# Fitting a minibinder to a cysteine methyltransferase

How can a small protein grip a surface that mixes oily side chains with charged ones, across both helices and loops? Burying nonpolar groups releases water, but burying polar groups without partners costs energy. A cysteine methyltransferase from Armatimonadota poses this problem to an 84-residue minibinder.

Target sequence: MGVKEDIFAVVRTIPRGMVLSYGQVAEMLPTGPMPARIVGQIMAQSPPDVPWQRVVARDGTLAIAKRSPAMAAQQRQLLESEGVTFDPAGRVNMDRHCWQTGGFVGGLFDDE

Starting binder: DKVIDEVLDEILKDFPKKVRKKAKRLGKRARRNGSAKKRIRYGKKRIEILIAPAAGNPNKVIIYVRIKDKNGESKAYIIERELQ

Backbone model:
Amino acid sequence: MGVKEDIFAVVRTIPRGMVLSYGQVAEMLPTGPMPARIVGQIMAQSPPDVPWQRVVARDGTLAIAKRSPAMAAQQRQLLESEGVTFDPAGRVNMDRHCWQTGGFVGGLFDDE
Amino acid sequence: DKVIDEVLDEILKDFPKKVRKKAKRLGKRARRNGSAKKRIRYGKKRIEILIAPAAGNPNKVIIYVRIKDKNGESKAYIIERELQ
């Protein structure tokens, strides 16, 4: 499986209502770490079934806003439809919605 | 869900049955909850397992396993399978 397909597969695993950073996606890849910027470049080629909206900057900002404010607005609307909340500065509330930064969706780490 | 069990058995074949049994229970959890993630410790290794439906294709499951040493070295597997 190529690196592009690996990135898309990782992103497809992100639950509705949760996000990962570009760096977190990069860390999950079997081929070893790569720069988060490269993950972002490959994400621009996402097929329609890849939930690209669930990948954000490490601090929760919608990094695409620098290139396209319209795409950032779409990302925010999609995330809000999934129950994702934003702080007053327009950043995702990462304490609640970041999959690996102290908050896991209930039941994901249930021990058995 | 035998598909998930078979993938986990193959990836974790060098681990004891108790480790593999814990991993397989995660497959059942993922079906109930939509997805599931668990870290299993075994000696100096940590096994991180994620099982989730592929977004946009509910008949496909993604099985992610990362095996990490305490020194930060790791192997990762991403396996996609059709549910039958």

Every structure and binding effect here is computed; none was measured in a laboratory. Each trial is compared with the parent sequence, the best design so far. Residues belong to the binder unless assigned to the target.

## The strands and their connecting loops

K38 grazes the target's tail, while I62 rests against target A9, R12 and T13. Is this binder improved by K38R with I62L? It appears not; predicted binding worsens sharply, and the complex cannot be modelled reliably. Leucine branches farther from the backbone than isoleucine and may fit poorly, though either replacement could be responsible.

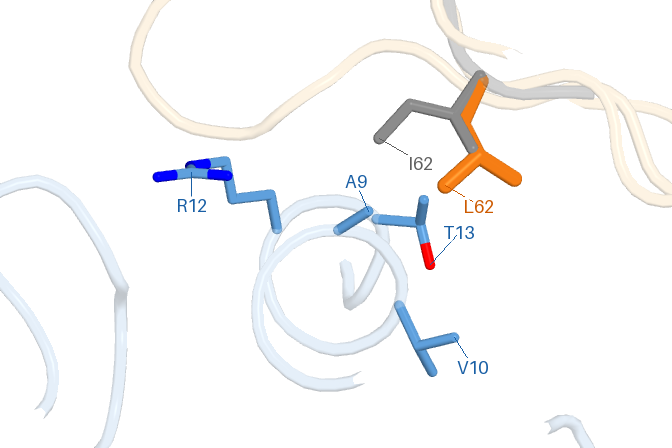
I62L beside target A9, V10, R12 and T13, with the old side chain gray, the new one orange and target residues blue. Dashes in these pictures mark polar contacts in a single prediction; a bond that most other predictions lack is treated as absent in the text.

Loop residue S35 only brushes target P15, and E48 has no steady partner. Are S35Y and E48D together a gain or a loss for binding? Seemingly a gain, by prediction, and both enter the parent sequence. Y35 lies against target P15 and W99, and D48 meets target F109. The aromatic ring plausibly covers nonpolar surface that serine cannot.

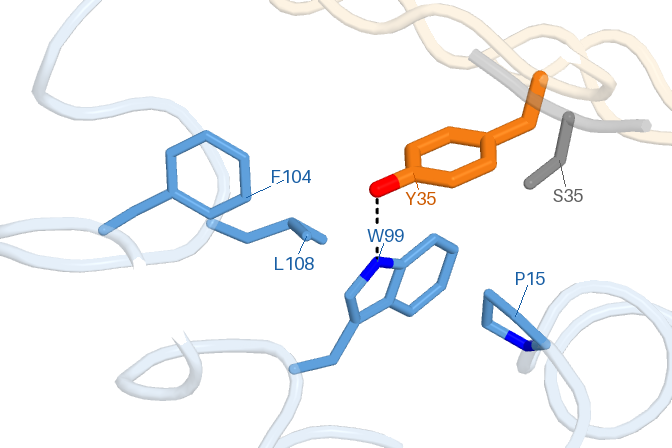
S35Y near target P15, W99, F104 and L108.

G43 makes no lasting contact, whereas A55 touches target R12 and P51 and shares a backbone hydrogen bond with R12. Is G43K with A55G likely to be harmful to binding? Yes, likely very harmful; no dependable arrangement emerges. Removing alanine's methyl group may loosen the bonding loop, while replacing G43 may strain another.

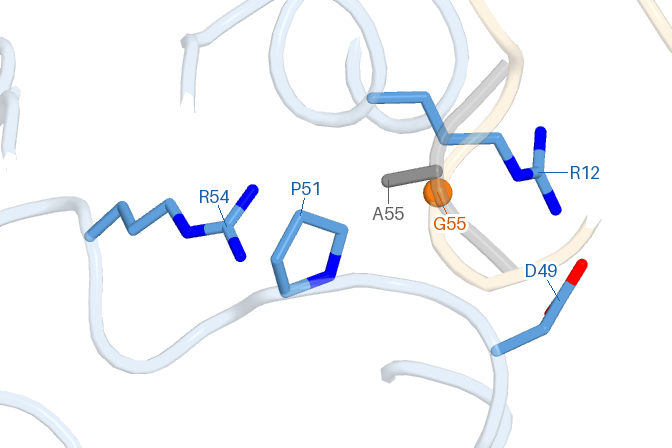
A55G near target R12, D49, P51 and R54.

R29 forms a salt bridge with target E112, K37 contacts target L108 and F109 and bonds to the L108 backbone, and D48 touches target F109. Do R29K, K37M and D48N hurt binding? Yes, the prediction falls steeply, leaving the binder's placement uncertain. Methionine cannot donate lysine's hydrogen bond, but the effects of these replacements are inseparable.

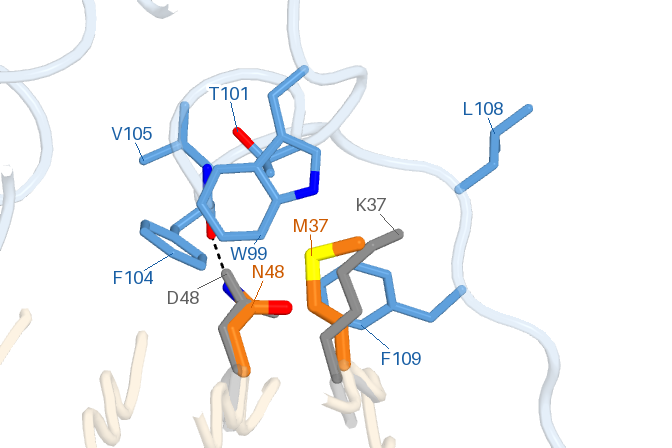
K37M and D48N near target W99, F104, L108 and F109.

## The central strands and their neighbors

I62 sits against target A9, R12 and T13, and K68 has no regular partner. Is predicted binding better after I62V and K68R, or not? Not better; about unchanged, so the parent sequence stays. V62 keeps target A9 and T13 but loses R12, while R68 skims target V105. Valine may suffice because it preserves isoleucine's branching next to the backbone.

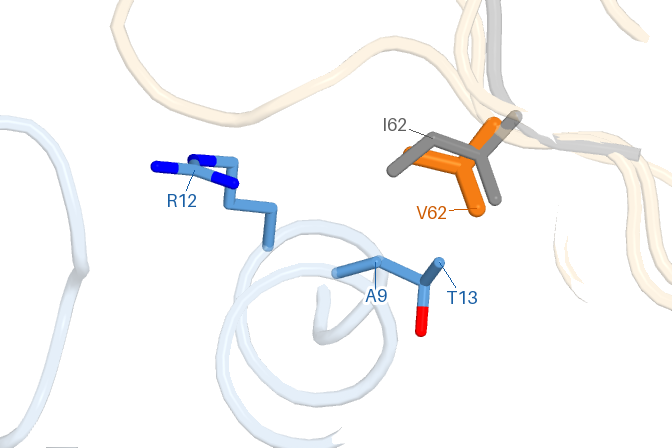
I62V beside target A9, R12 and T13.

Y64 touches target M28 and hydrogen-bonds to its backbone, and A76 touches target P30. Do Y64W and A76I improve this binder? It appears so in the model, and both are carried forward. W64 keeps the bond and adds target L108 and F109, while I76 spans target M28, L29 and P30. A55 gains another hydrogen bond to target R12. Broader nonpolar coverage probably outweighs the hydrogen bonds lost at K37 and R66.

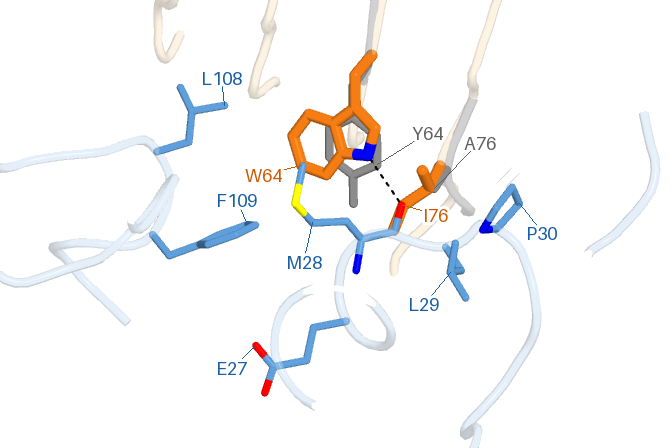
Y64W and A76I among target M28, L29, P30, L108 and F109.

Y35 now only grazes target W99, and I78 lies against target D6 and P30. Is the variant with Y35W and I78V a gain or a loss? Seemingly a loss in computed binding. W35 finds no steady contact, V78 loses target D6, and A55 gives up its extra hydrogen bond. The larger ring apparently adds nothing, and valine may be too short here.

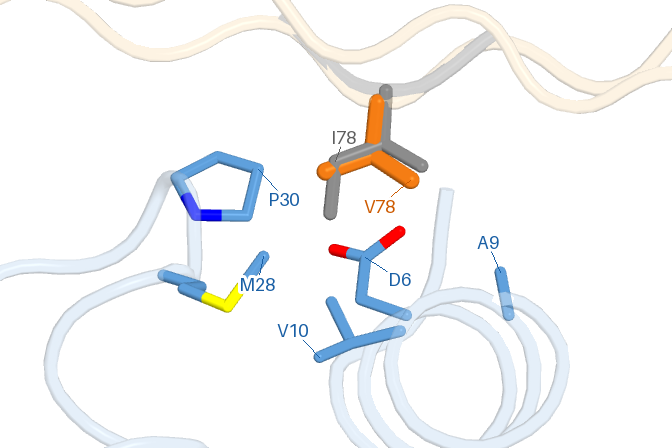
I78V near target D6, A9, M28 and P30.

I62 covers target A9, R12 and T13, and I78 covers target D6 and P30. Are I62Q and I78R likely to be harmful? Yes, likely severely so, with no trustworthy model of the complex. Both put polar groups where hydrocarbon meets the target, probably making it costlier to shed water.

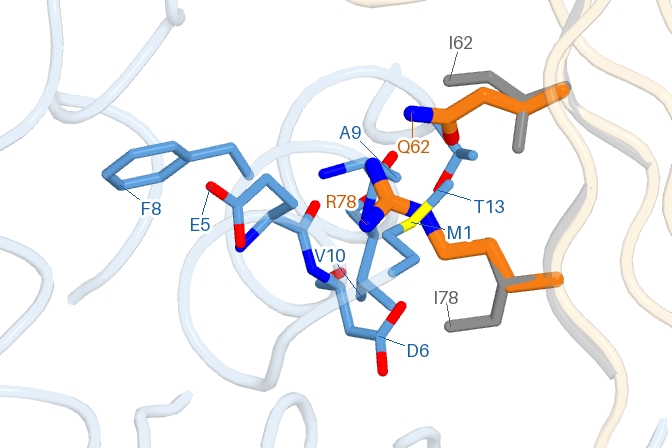
I78R and I62Q, laid onto the earlier design's pose, near target M1, D6, A9, V10 and T13.

D48 now touches target L108, and I76 spans target M28, L29 and P30. Does D48E with I76A hurt binding? Yes, by a large predicted margin. E48 shifts to target F109, and A76 scarcely reaches its former neighbors. A new salt bridge from E80 to target R12 does not rescue the design. Lost bulk at 76 is a plausible cause, though both replacements undo earlier changes.

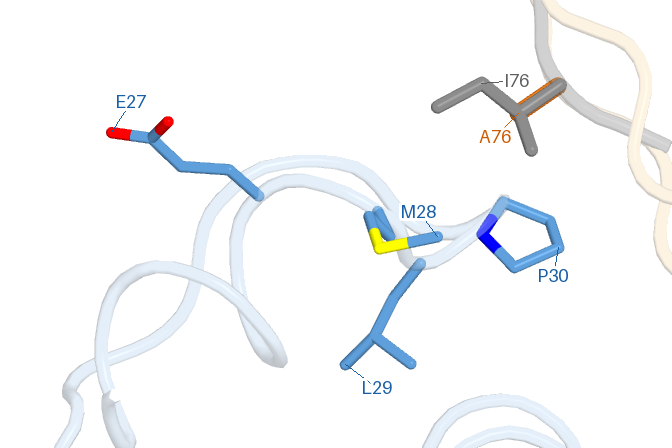
I76A beside target E27, M28, L29 and P30.

## The loop at 55 and the flanking strands

A55 hydrogen-bonds to target R12 and touches target P51, I78 meets target D6 and P30, and E80 meets target M1. Is binding better after A55G, I78V and E80D, or not? It is predicted to be much worse, without a clear binding geometry. Every side chain shrinks, perhaps thinning the interface; A55G and I78V have each appeared in an earlier setback.

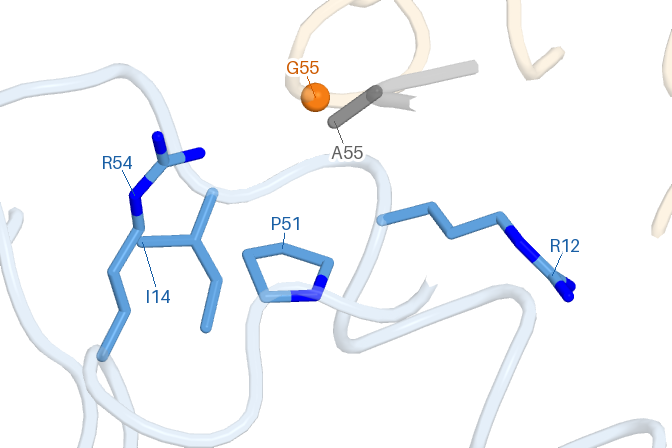
A55G near target R12, I14, P51 and R54.

K37 touches target L108, A55 bonds to target R12, and I76 covers target M28 through P30. Is this binder improved by K37A, A55P and I76S? It appears not; computed binding drops greatly, and the docking is unresolved. Proline lacks a backbone NH to donate, and serine removes nonpolar bulk, so either could contribute.

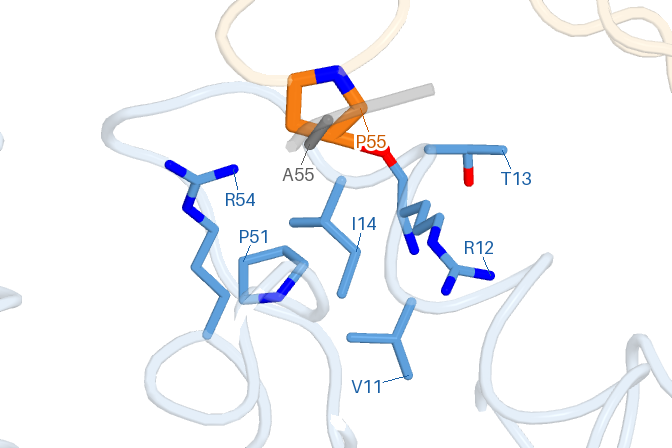
A55P near target R12, T13, P51 and R54.

R39 touches target L108 and bonds to its backbone, L50 contacts target T13 and W99, and A52 meets target T13. Are R39K, L50V and A52D a gain or a loss? Seemingly a heavy loss; the prediction yields no credible complex. Valine may fall short of target W99, and aspartate may bury an unpaired charge.

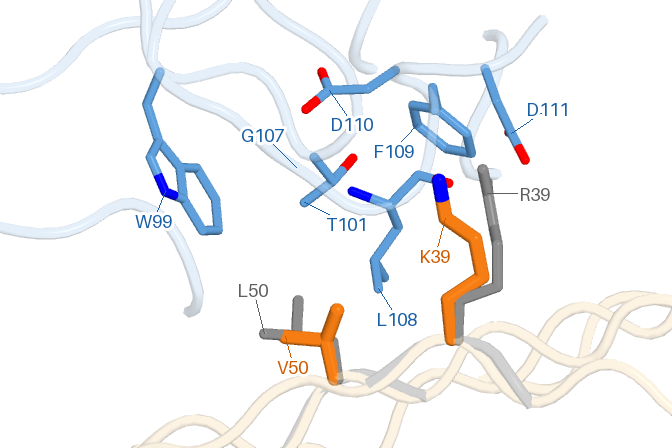
R39K and L50V, laid onto the earlier design's pose, near target W99, L108, F109 and D110.

R39 bonds to the backbone of target L108, while A55 sits against target R12 and P51. Is R39H with A55Y likely to be harmful? Yes, likely very harmful. H39 loses that bond and only brushes target F109. Y55 adds target D49, V50 and R54 and keeps the backbone-to-backbone bond with target R12, but the extra hydrogen bond goes. Its added contacts apparently cannot offset these losses.

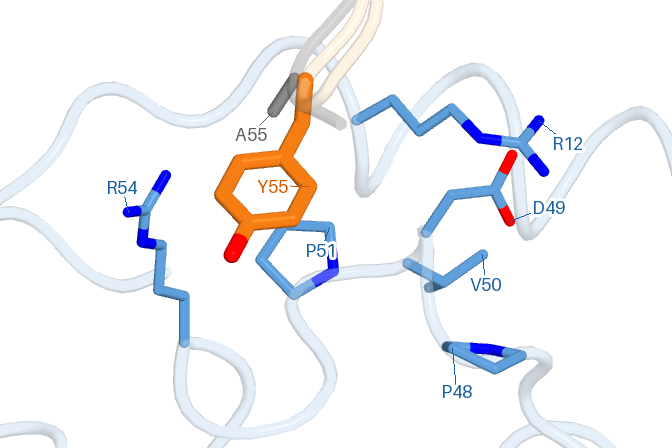
A55Y among target R12, D49, V50, P51 and R54.

R41 has no steady partner, L50 rests against target T13 and W99, and E80 touches target M1. Do R41M, L50E and E80D hurt binding? Yes, greatly according to the calculation, which cannot place the binder with confidence. Forcing a carboxylate against target W99 is a likely culprit, though not an isolated one.

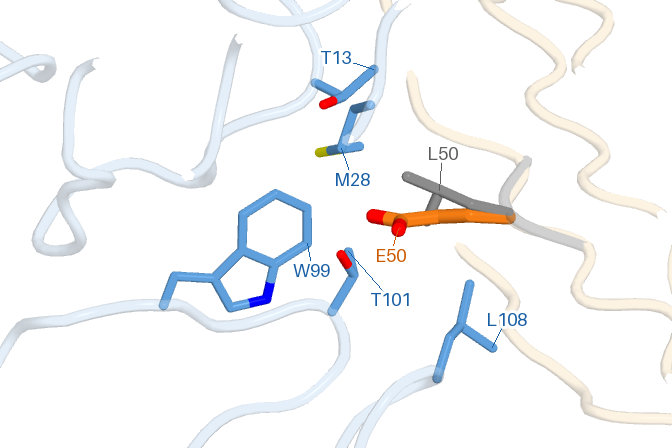
L50E, laid onto the earlier design's pose, near target T13, M28, W99 and L108.

R46 has no lasting target contact, A52 touches target T13, and G56 skims target R12 and D49. Is predicted binding better after R46M, A52S and G56P? Not better; essentially unchanged, and none is kept. S52 hydrogen-bonds to the backbone of target T13, P56 meets target D49, and M46 still finds no partner. These gains may be cancelled as A55 loses target P51 and W64 loses target L108.

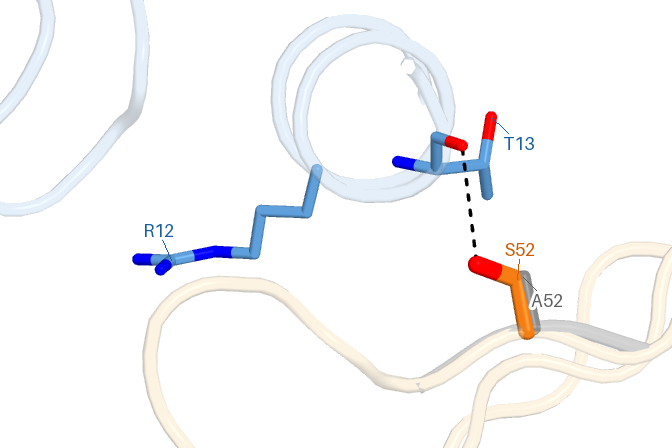
A52S beside target R12 and T13.

## The strands along the target's tail

D1 has no steady partner, K37 touches target L108, and E80 touches target M1. Is this binder improved by D1S, K37N and E80D? It appears so by prediction, and all three join the parent sequence. N37 meets target F109, S1 remains unengaged, and D80 only grazes target M1. These contacts do not explain the gain, but E80D, present in earlier setbacks, is evidently tolerable here.

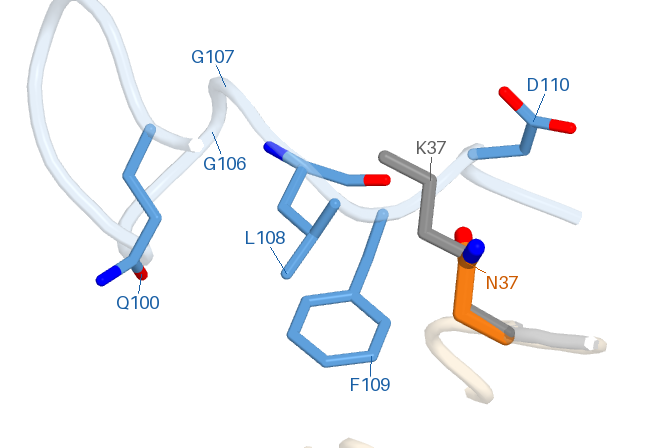
K37N near target G107, L108, F109 and D110.

R39 now touches target F109 and shares a backbone hydrogen bond with target D110. I49 grazes target F109, and L50 contacts target T13, W99 and F109. Are R39Y, I49M and L50M a gain or a loss? Seemingly a large loss in modelled binding. Y39 meets target F104 instead, M49 has no steady contact, and M50 keeps only target T13 and W99. W64 also loses target F109, suggesting a weakened hold on the tail.

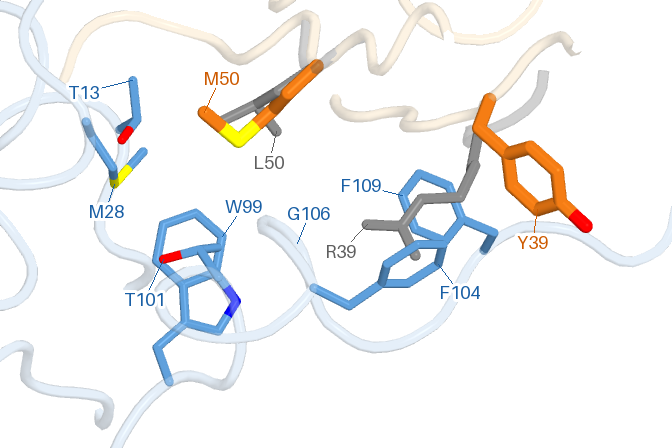
R39Y and L50M near target T13, W99, F104 and F109.

## What this target wants

The best design carries D1S, S35Y, K37N, E48D, Y64W, A76I and E80D. Its interface is modelled confidently, and its predicted binding is far better than the starting binder's.

Final binder: SKVIDEVLDEILKDFPKKVRKKAKRLGKRARRNGYANKRIRYGKKRIDILIAPAAGNPNKVIIWVRIKDKNGESKIYIIDRELQ

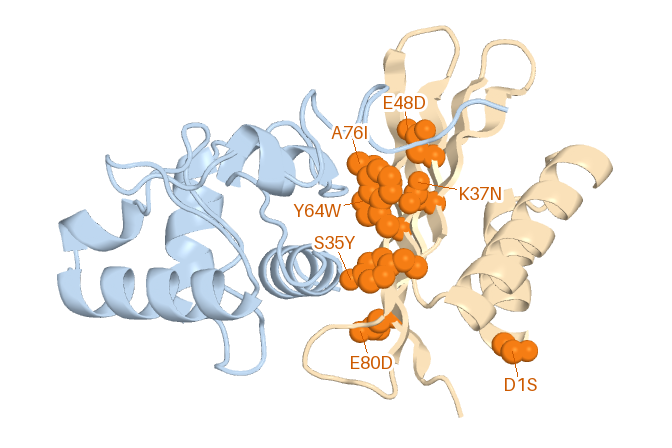
The final complex, with the target pale blue, the binder pale orange and side chains that differ from the start as orange spheres.

The predictions favor a nonpolar center: leucine at 50 against target T13, W99 and F109, isoleucine or valine at 62 against target A9 and T13, and isoleucines at 76 and 78 around target P30. Tryptophan suits 64, where it offers both a broad ring and a hydrogen bond to the backbone of target M28.

At the edges, they favor tyrosine at 35 beside target P15 and W99, a small residue at 52, and alanine at 55, whose backbone bonds to target R12. Along the target's tail, N37, R39 and D48 meet target F109, R39 bonds through its backbone to target D110, and R41 pairs with target D111.

They disfavor shrinking 50, 76 or 78, putting polar or charged groups in the nonpolar center, and replacing R39 or A55. Because replacements always come in groups, each of these preferences remains an inference.